A tyrosine stands out from a helix of the target, a bacterial NIPSNAP domain-containing protein, and side chains of a 94-residue minibinder gather around it. Nearby lie a largely hydrophobic patch and a loop that leads into a positively charged stretch of strand.

Target sequence: MYVSRLLFHTIPGKTGEVEKELKKLRDMVMTAGGNHARVLHTHFASLGAADAVFEQEAPDLQTLEQQIHQLTNSQEFQSWSYRMSSLLTQSPKREVYIINE

Starting binder sequence: HKKKKKEKKKEKKLTKKAEKKLEKMAKNNGVEVSEKDLKKMRKLIKELVEFFLKNPDPEVNEEFALSLISKVKSEKARKLFKGLAFFFAFLFFN

The two are predicted to dock like this:
């Protein structure tokens, strides 16, 4: 099982708007057959940490790539990415973890 | 020679995909872009693709993407290009 995280650095005062847009991304991922998508607000973290995080799970990397491909080809994602980019100070960072249970 | 031809073919394919996504993004968001701005953004997309194919390092790619975004003077066009550039790795390198 894998977890993918997108790490967002928001323009000051815009974190609430970013999280609202991430909830729309969660809906898009769940509609495309994704599992356990979450929007995380950073409460305590090291300096330089993301202000908000989007998390989704997949059973394997091929499934994750397929979900991302379906998502990024949608008209809804293209509108979302345009709105989101205006709320960020930098490109989202992507990290992928293996769940050891 | 075969290596250069394969790389150039991959660059052209990715450039076309990125241009198509930019055009769809403009249409879906009702963004009107002048012919001059569109020509400039297509040139910058080619530069972005070329750079990402050679240098997949996220931090180096961020600085380069920001430098290209700053070259688009029109606010409407710059915002549109930023939408493509900020999500470029996510769109094409997964």
């Amino acid at each position: 099982m894998y977890v993918s995280r997108l790490l967002f650095h928001t323009i000051p005062g815009k974190t609430g708007e970013v999280e609202k847009e991430l909830k729309k991304l969660r809906d898009m991922v769940m509609t495309a057959g994704g599992n356990h998508a979450r929007v995380l607000h950073t409460h305590f973290a090291s300096l330089g940490a993301a202000d908000a995080v989007f998390e989704q799970e997949a059973p394997d990397l091929q499934t994750l790539e397929q979900q991302i491909h379906q998502l990024t080809n949608s008209q809804e994602f293209q509108s979302w990415s345009y709105r989101m980019s205006s709320l960020l100070t930098q490109s989202p960072k992507r990290e992928v973890y293996i769940i050891n249970e | 020679h075969k290596k250069k031809k394969k790389e150039k073919k991959k660059e052209k394919k990715l450039t076309k995909k990125a241009e198509k996504k930019l055009e769809k993004m403009a249409k879906n968001n009702g963004v009107e872009v002048s012919e001059k701005d569109l020509k400039k953004m297509r040139k910058l997309i080619k530069e972005l693709v070329e750079f990402f194919l050679k240098n997949p390092d996220p931090e180096v790619n961020e600085e380069f993407a920001l430098s290209l975004i700053s070259k688009v003077k029109s606010e409407k066009a710059r915002k549109l290009f930023k939408g493509l550039a900020f999500f470029f790795a996510f769109l094409f390198f997964n």

The tyrosine is the target's Y82, met by the binder's M25, N29, V31, K79 and L80. The binder's fourth helix lays F86, F87, F90 and L91 across the loop and the patch, while its first and third helices add hydrogen bonds. All structures and effects on binding here are computed predictions, not measurements. Each trial edits the current lead, the best design up to that point.

## Trial 1: F86I and F90Q

With F86I and F90Q, the binder is predicted to bind far worse. In the fourth helix, F86 lies along the target's S85 and loop residues L88 to S91, while F90 sits among the target's L6, I68, L71 and F77. With a smaller branched chain and a polar amide in their places, the binder cannot be placed reliably. Lost aromatic packing is a likely cause, though the two effects cannot be separated.

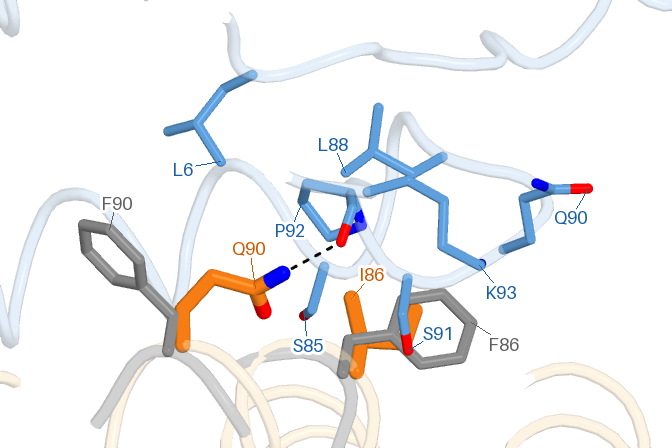
F86I and F90Q, with old side chains in gray, new ones in orange, and target residues including L6, S85, L88 and S91 in blue. These views use one predicted model apiece and draw its polar contacts as dashes; the text follows the consensus of the predictions, so the two can differ.

## Trial 2: P58T and F86Y

For the P58T and F86Y variant, the predicted affinity declines. P58, in the third helix, only grazes the target's K93, and threonine makes no lasting contact. The binder's Y86 keeps most of the ring's packing but trades packing on the target's T89 for a hydrogen bond to its backbone. That bond may not repay the cost of stripping water from the hydroxyl, or losing proline may unsettle the helix.

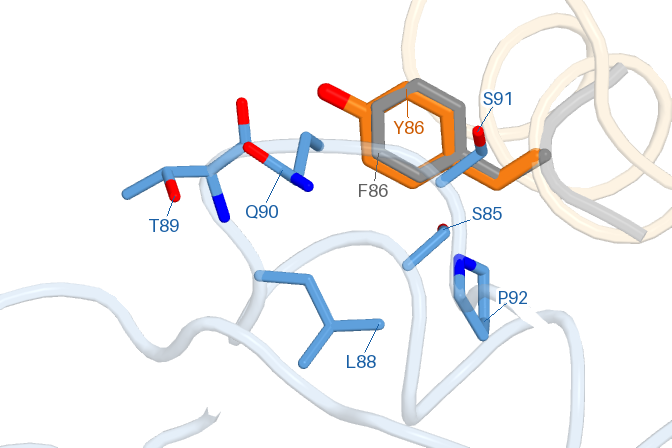
F86Y beside the target's S85 and L88 to P92.

## Trial 3: L66K

The modelled interaction between the target and the L66K variant benefits. Leucine at this third-helix position has no stable partner on the target. Lysine reaches the target's loop, donating a hydrogen bond to the T89 backbone and resting against Q90. A long chain ending in an amine suits an exposed backbone carbonyl, which plausibly outweighs the lost contact between the binder's L91 and the target's F77. L66K is carried forward in the current lead.

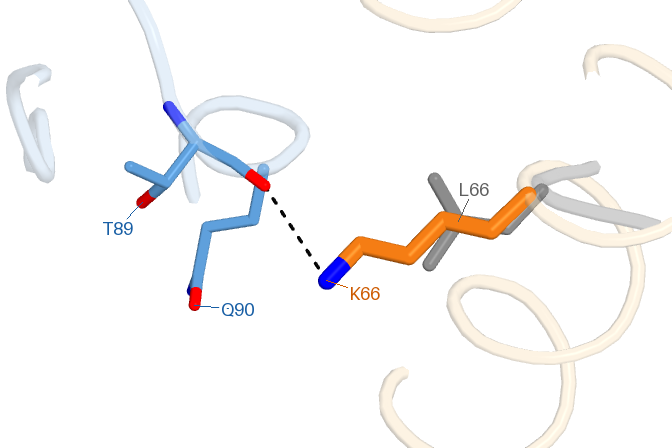
L66K with the target's T89 and Q90.

## Trial 4: L80Y and L91Y

As for L80Y and L91Y, the binder is expected to end up binding far worse. Both leucines belong to the fourth helix, L80 touching the target's Y82 and L91 its T72. The variant has no dependable binding arrangement. The larger rings may crowd the interface, but this trial cannot show which is responsible.

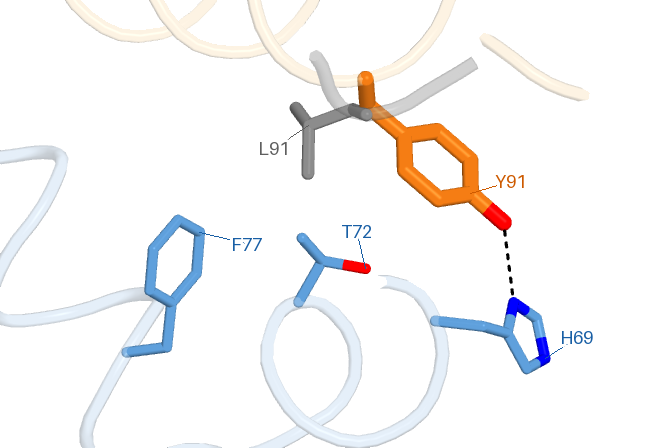
L91Y near the target's H69, T72 and F77.

## Trial 5: F90K

For the F90K variant, the computed affinity falls sharply. The binder's F90 fills the patch formed by the target's L6, I68, T72, F77 and R94. Lysine leaves that patch and lies against the target's P92 and K93, bringing like charges together, and the binder's F86 loses contacts as well. This single edit shows that position 90 matters in its own right, probably because it buries a nonpolar surface where a positive charge is unwelcome.

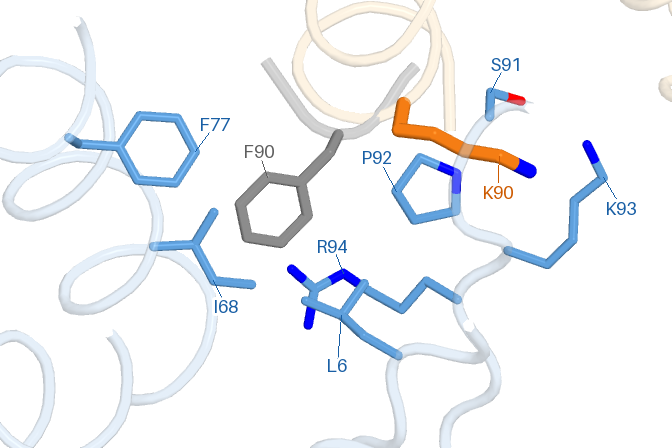
F90K among the target's L6, I68, F77, P92, K93 and R94.

## Trial 6: E62K

The predicted interaction between the target and the E62K variant suffers. From the third helix, E62 hydrogen bonds to both the backbone and the side chain of the target's S91. Lysine retains only the packing against the target's Q90. Its charged amine cannot accept hydrogen bonds as a carboxylate does, which likely explains the decline despite added packing by the binder's F87 and L91.

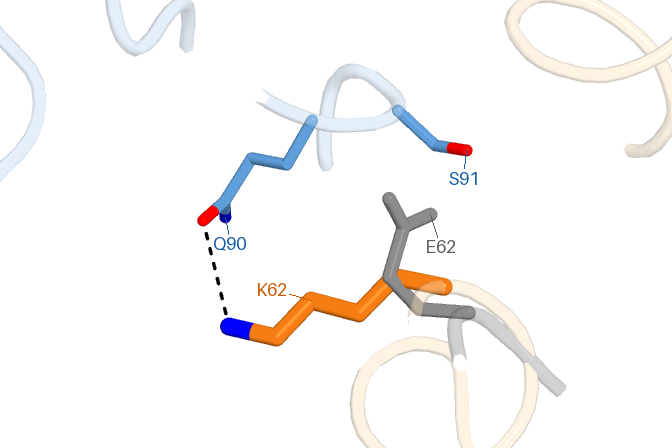
E62K beside the target's Q90 and S91.

## Trial 7: K24F and F87K

With K24F and F87K, the binder ends up binding far worse in the prediction. K24, in the first helix, rests on the target's Q78, and F87 nestles against the target's W80, S81, M84 and P92. No trustworthy complex emerges after the edits. Putting a charge into the mostly nonpolar surroundings of position 87 is the more obvious suspect, although K24F may contribute.

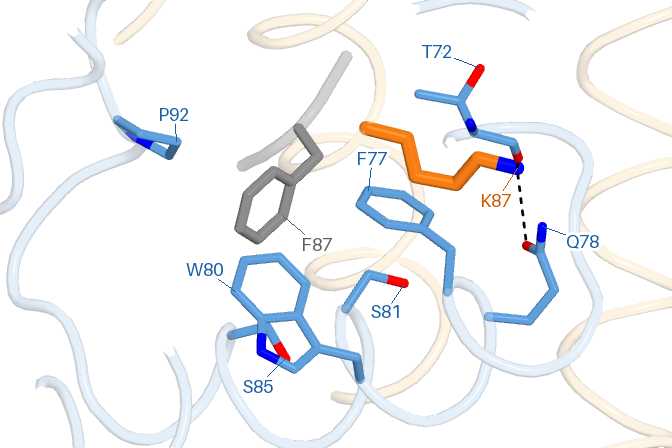
F87K with target residues including F77, W80, S81 and P92.

## Trial 8: E59D and N94I

For the E59D and N94I variant, the modelled affinity declines. The third helix's E59 forms a salt bridge with the target's K93, which the shorter aspartate scarcely reaches. At the binder's C terminus, N94 touches the target's I68, whereas isoleucine finds no steady partner. Either loss could matter, and new packing by the binder's F93 on the target's E65 and I68 does not appear to compensate.

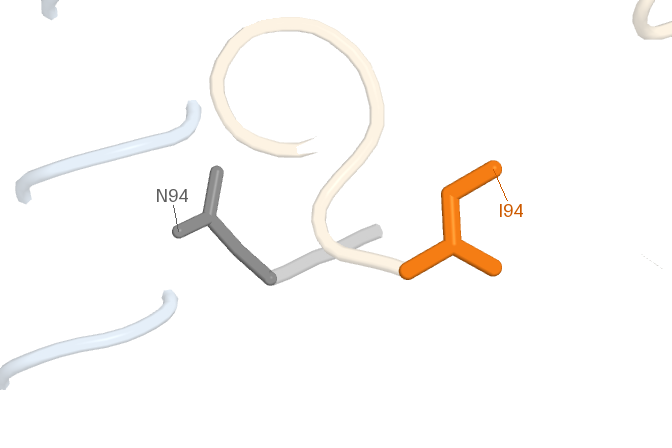
N94I, with the old binder laid onto the new pose and no target residue near enough to draw.

## Trial 9: K82L

The computed interaction between the target and the K82L variant suffers greatly. The binder's K82, in the fourth helix, lies against the target's S85 and hydrogen bonds to its backbone. With leucine, the binder has no well-defined position on the target. Carbonyls near the end of a helix often lack partners, so lysine may supply a cap that leucine cannot.

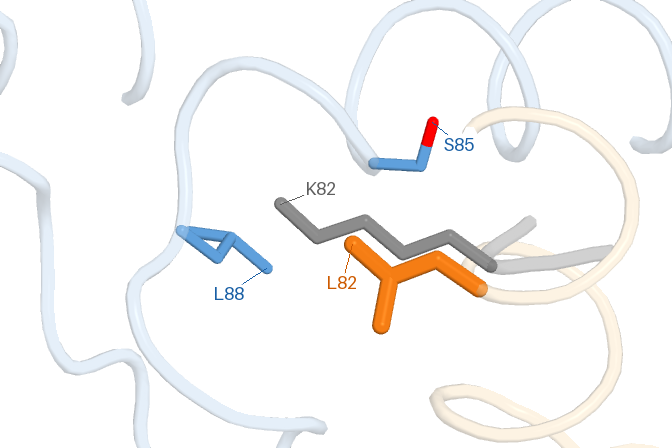
K82L near the target's S85 and L88.

## Trial 10: K24N and E62D

As for K24N and E62D, the binder is predicted to bind better. N24 largely withdraws from the target's Q78. D62 preserves the hydrogen bonds to the target's S91 and adds a salt bridge to its K93. Elsewhere, the binder's P58 and F87 gain packing on the target's K93 and F8, respectively. The binder's G83 backbone bonds to the target's S85, while its F86 backbone releases the target's S91. The shorter acid may let the binder settle closer, but neither edit is tested alone. Both join L66K in the current lead.

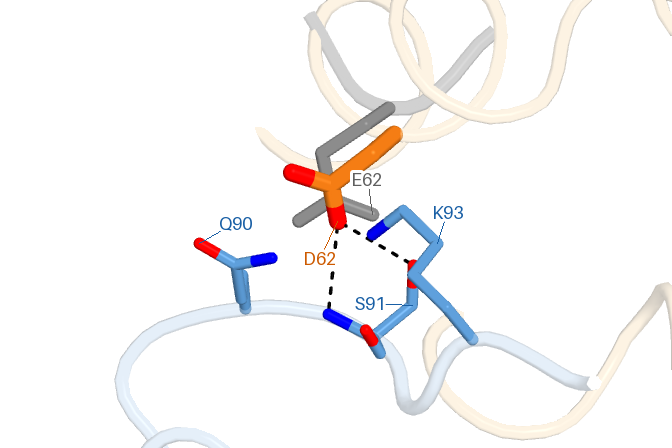
E62D with the target's Q90, S91 and K93.

## Trial 11: N24T and F87E

For the N24T and F87E variant, the predicted affinity drops steeply. The binder's position 24 only brushes the target's Q78, before and after. Glutamate at 87 hydrogen bonds to the target's S81 and touches F77, but gives up the ring's packing on F8, W80, M84, S85 and P92. As in trial 7, a charge seems a poor substitute for a buried aromatic ring, here with the opposite sign.

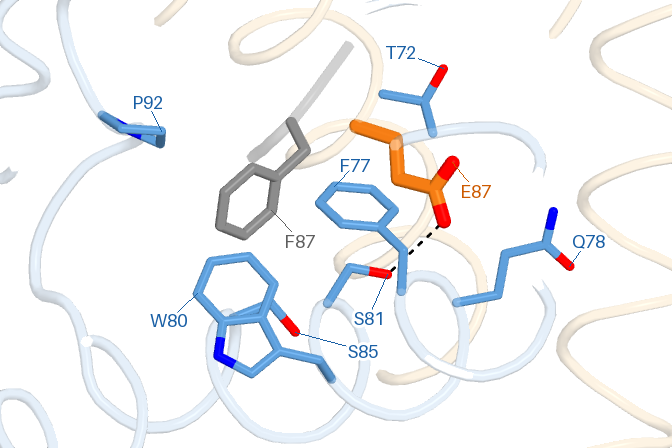
F87E among target residues including F77, W80, S81 and P92.

## Trial 12: N29D and F86T

The interaction between the target and the N29D and F86T variant is expected to suffer badly. In the first helix, D29 gains a hydrogen bond to the target's S79 but leaves Y82. The binder's T86 still touches the target's S85 and bonds through its backbone to S91, yet no longer covers the loop. The binder's K82 and G83 also lose their hydrogen bonds to the target's S85. Threonine is probably too small here, though N29D may share the blame.

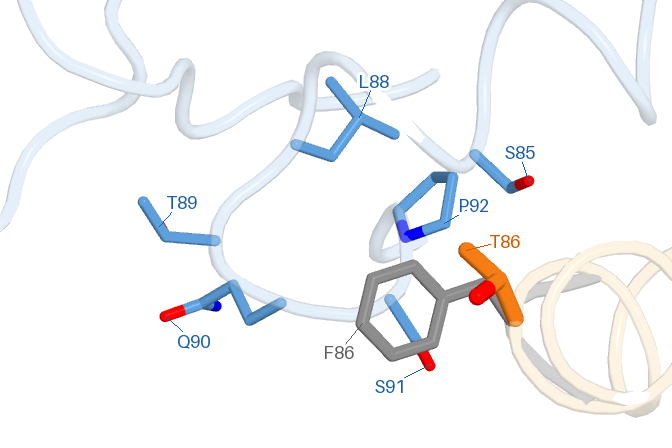
F86T beside the target's S85 and L88 to P92.

## Trial 13: N28L and N29E

With N28L and N29E, the binder ends up with better predicted binding. In the first helix, L28 keeps the packing on the target's Q75 and gives up a hydrogen bond to Q78. E29 hydrogen bonds to the target's S79 while staying against Y82, a combination that aspartate does not achieve in trial 12. Glutamate's extra reach may explain the gain, as may the greater helix preference of both new residues over asparagine. Both edits enter the current lead.

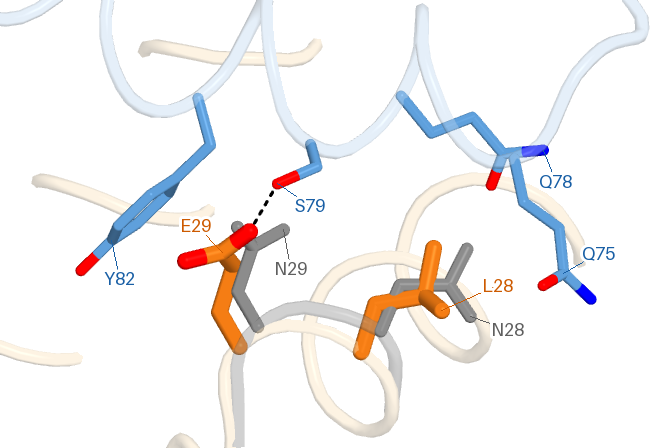
N28L and N29E with the target's Q75, Q78, S79 and Y82.

## Trial 14: L91Y and N94Q

For the L91Y and N94Q variant, the computed affinity holds steady. The binder's Y91 keeps leucine's contacts with the target's T72 and F77, adding packing on Q78 and a hydrogen bond to S81. Q94 touches the target's I68 as asparagine does. The extra contacts bring no clear benefit, and neither edit is kept. Since tyrosine fits at 91 here, L80Y becomes the likelier cause of the decline in trial 4.

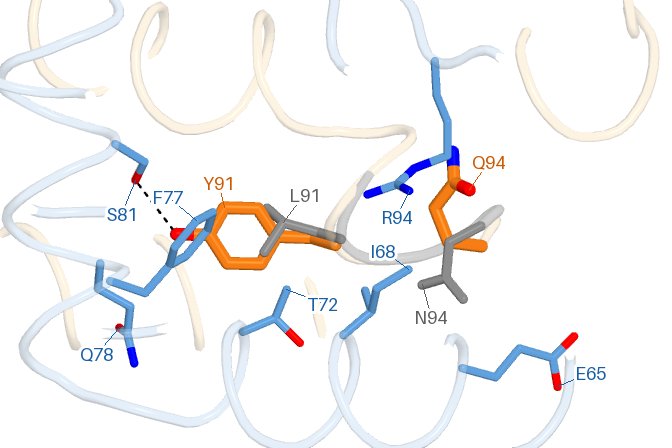
L91Y and N94Q with target residues including I68, T72, F77, Q78 and S81.

## Trial 15: M25I and E59D

The modelled interaction between the target and the M25I and E59D variant is essentially unaffected. In the first helix, I25 keeps methionine's contact with the target's Y82 and adds Q78, while the binder's L80 slips off that tyrosine. E59 now hardly meets the target's K93, and D59 forms a salt bridge with it, the reverse of trial 8. Which acid reaches thus seems to depend on how the binder sits. The current lead is unchanged.

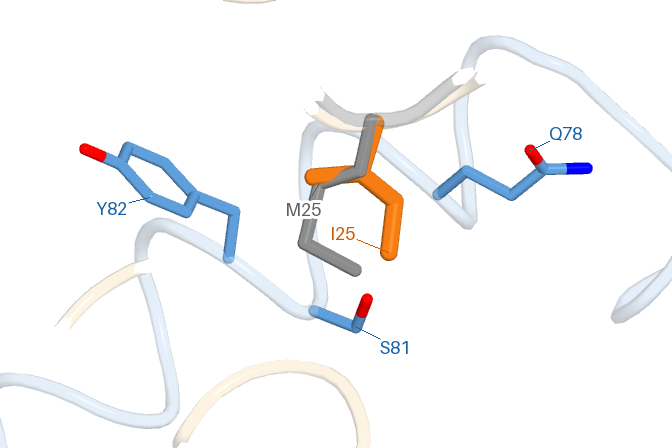
M25I near the target's Q78, S81 and Y82.

## Trial 16: N94Q

As for N94Q alone, the binder is expected to bind about as well as before. Its terminal residue exchanges packing on the target's I68 for a glancing contact with E65. That packing therefore seems dispensable, as is common at a flexible chain end. The edit is not retained.

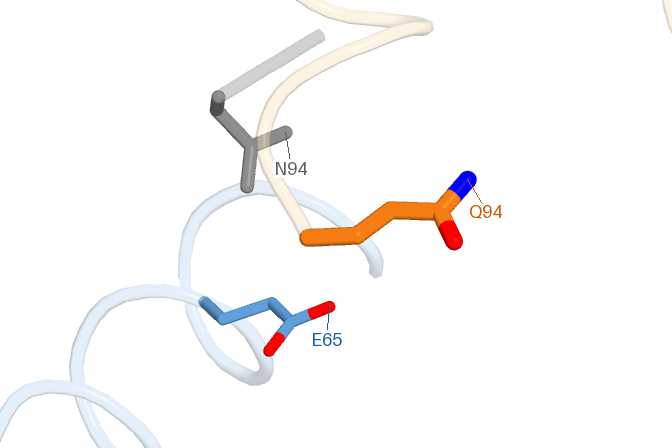
N94Q near the target's E65, with the old binder laid onto the new pose.

## Trial 17: F86Y and F87L

For the F86Y and F87L variant, the predicted affinity declines greatly. Y86 packs against only the target's Q90 and S91. L87 holds the target's W80, S81 and P92 but misses F8, M84 and S85. The binder's F90 also loses the target's I68 and L71. Even these conservative edits appear, in combination, to loosen the whole aromatic face, suggesting that shape matters as well as hydrophobicity.

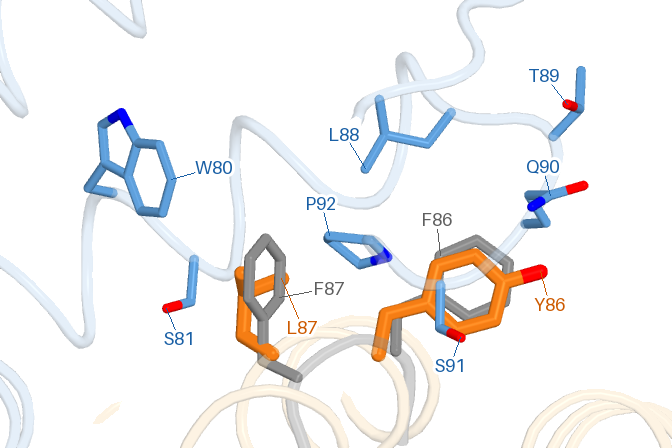
F86Y and F87L with the target's W80, S81 and L88 to P92.

## Trial 18: K6E

The computed interaction between the target and the K6E variant is little changed. Neither residue at this early position in the first helix makes a lasting contact with the target, which probably explains why reversing the charge is tolerated. The current lead keeps K6.

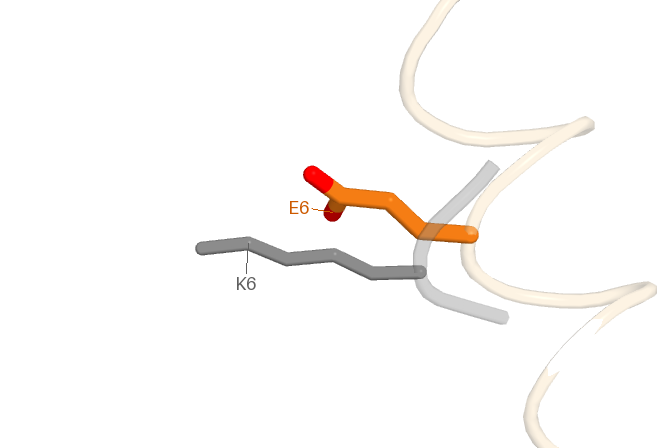
K6E, with no target residue close enough to be shown.

## Trial 19: D62F and L80E

With D62F and L80E, the binder is predicted to bind far worse. Phenylalanine cannot make D62's hydrogen bonds to the target's S91, and glutamate puts a charge where L80 leans on the target's Y82. The variant's placement is too uncertain to assign new contacts. Either mismatch could be responsible, and both edits are discarded.

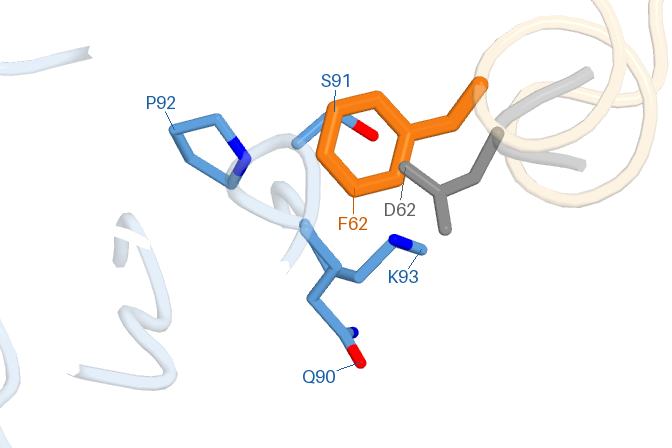
D62F beside the target's Q90 to K93, with the variant laid onto the earlier design's pose.

## The resulting design

The best design is the one from trial 13, carrying K24N, N28L, N29E, E62D and L66K. It is predicted to bind far better than the starting binder, with a confidently modelled interface.

Final binder sequence: HKKKKKEKKKEKKLTKKAEKKLENMAKLEGVEVSEKDLKKMRKLIKELVEFFLKNPDPEVNDEFAKSLISKVKSEKARKLFKGLAFFFAFLFFN

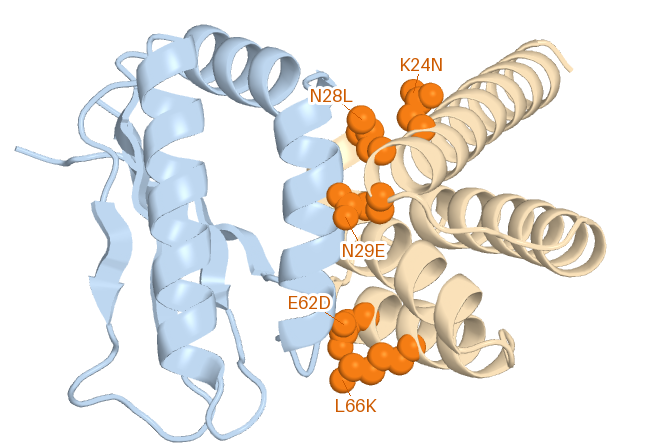
The whole final complex, with the target in pale blue, the binder in pale orange and side chains that differ from the start as orange spheres.

The predictions favor a core of phenylalanines on the binder's fourth helix: F86 along the target's loop, F87 against its W80, M84 and P92, and F90 in its patch around L6, I68 and F77. Around this core they favor polar side chains that meet the target's backbone, namely lysine at binder position 82 for S85, lysine at 66 for T89, and an acid at 62 for S91, with aspartate in the best design. Near the target's Y82, the preferred arrangement has aliphatic residues at binder positions 25 and 80, and leucine at 28 paired with a glutamate at 29 that reaches the target's S79.

Binder positions 6, 91 and 94 appear to allow some variation, although added contacts need not improve predicted binding. The predictions argue against shrinking or charging the aromatic core, replacing the acid at 62 with a base or a ring, and exchanging the lysine at 82 for a nonpolar side chain.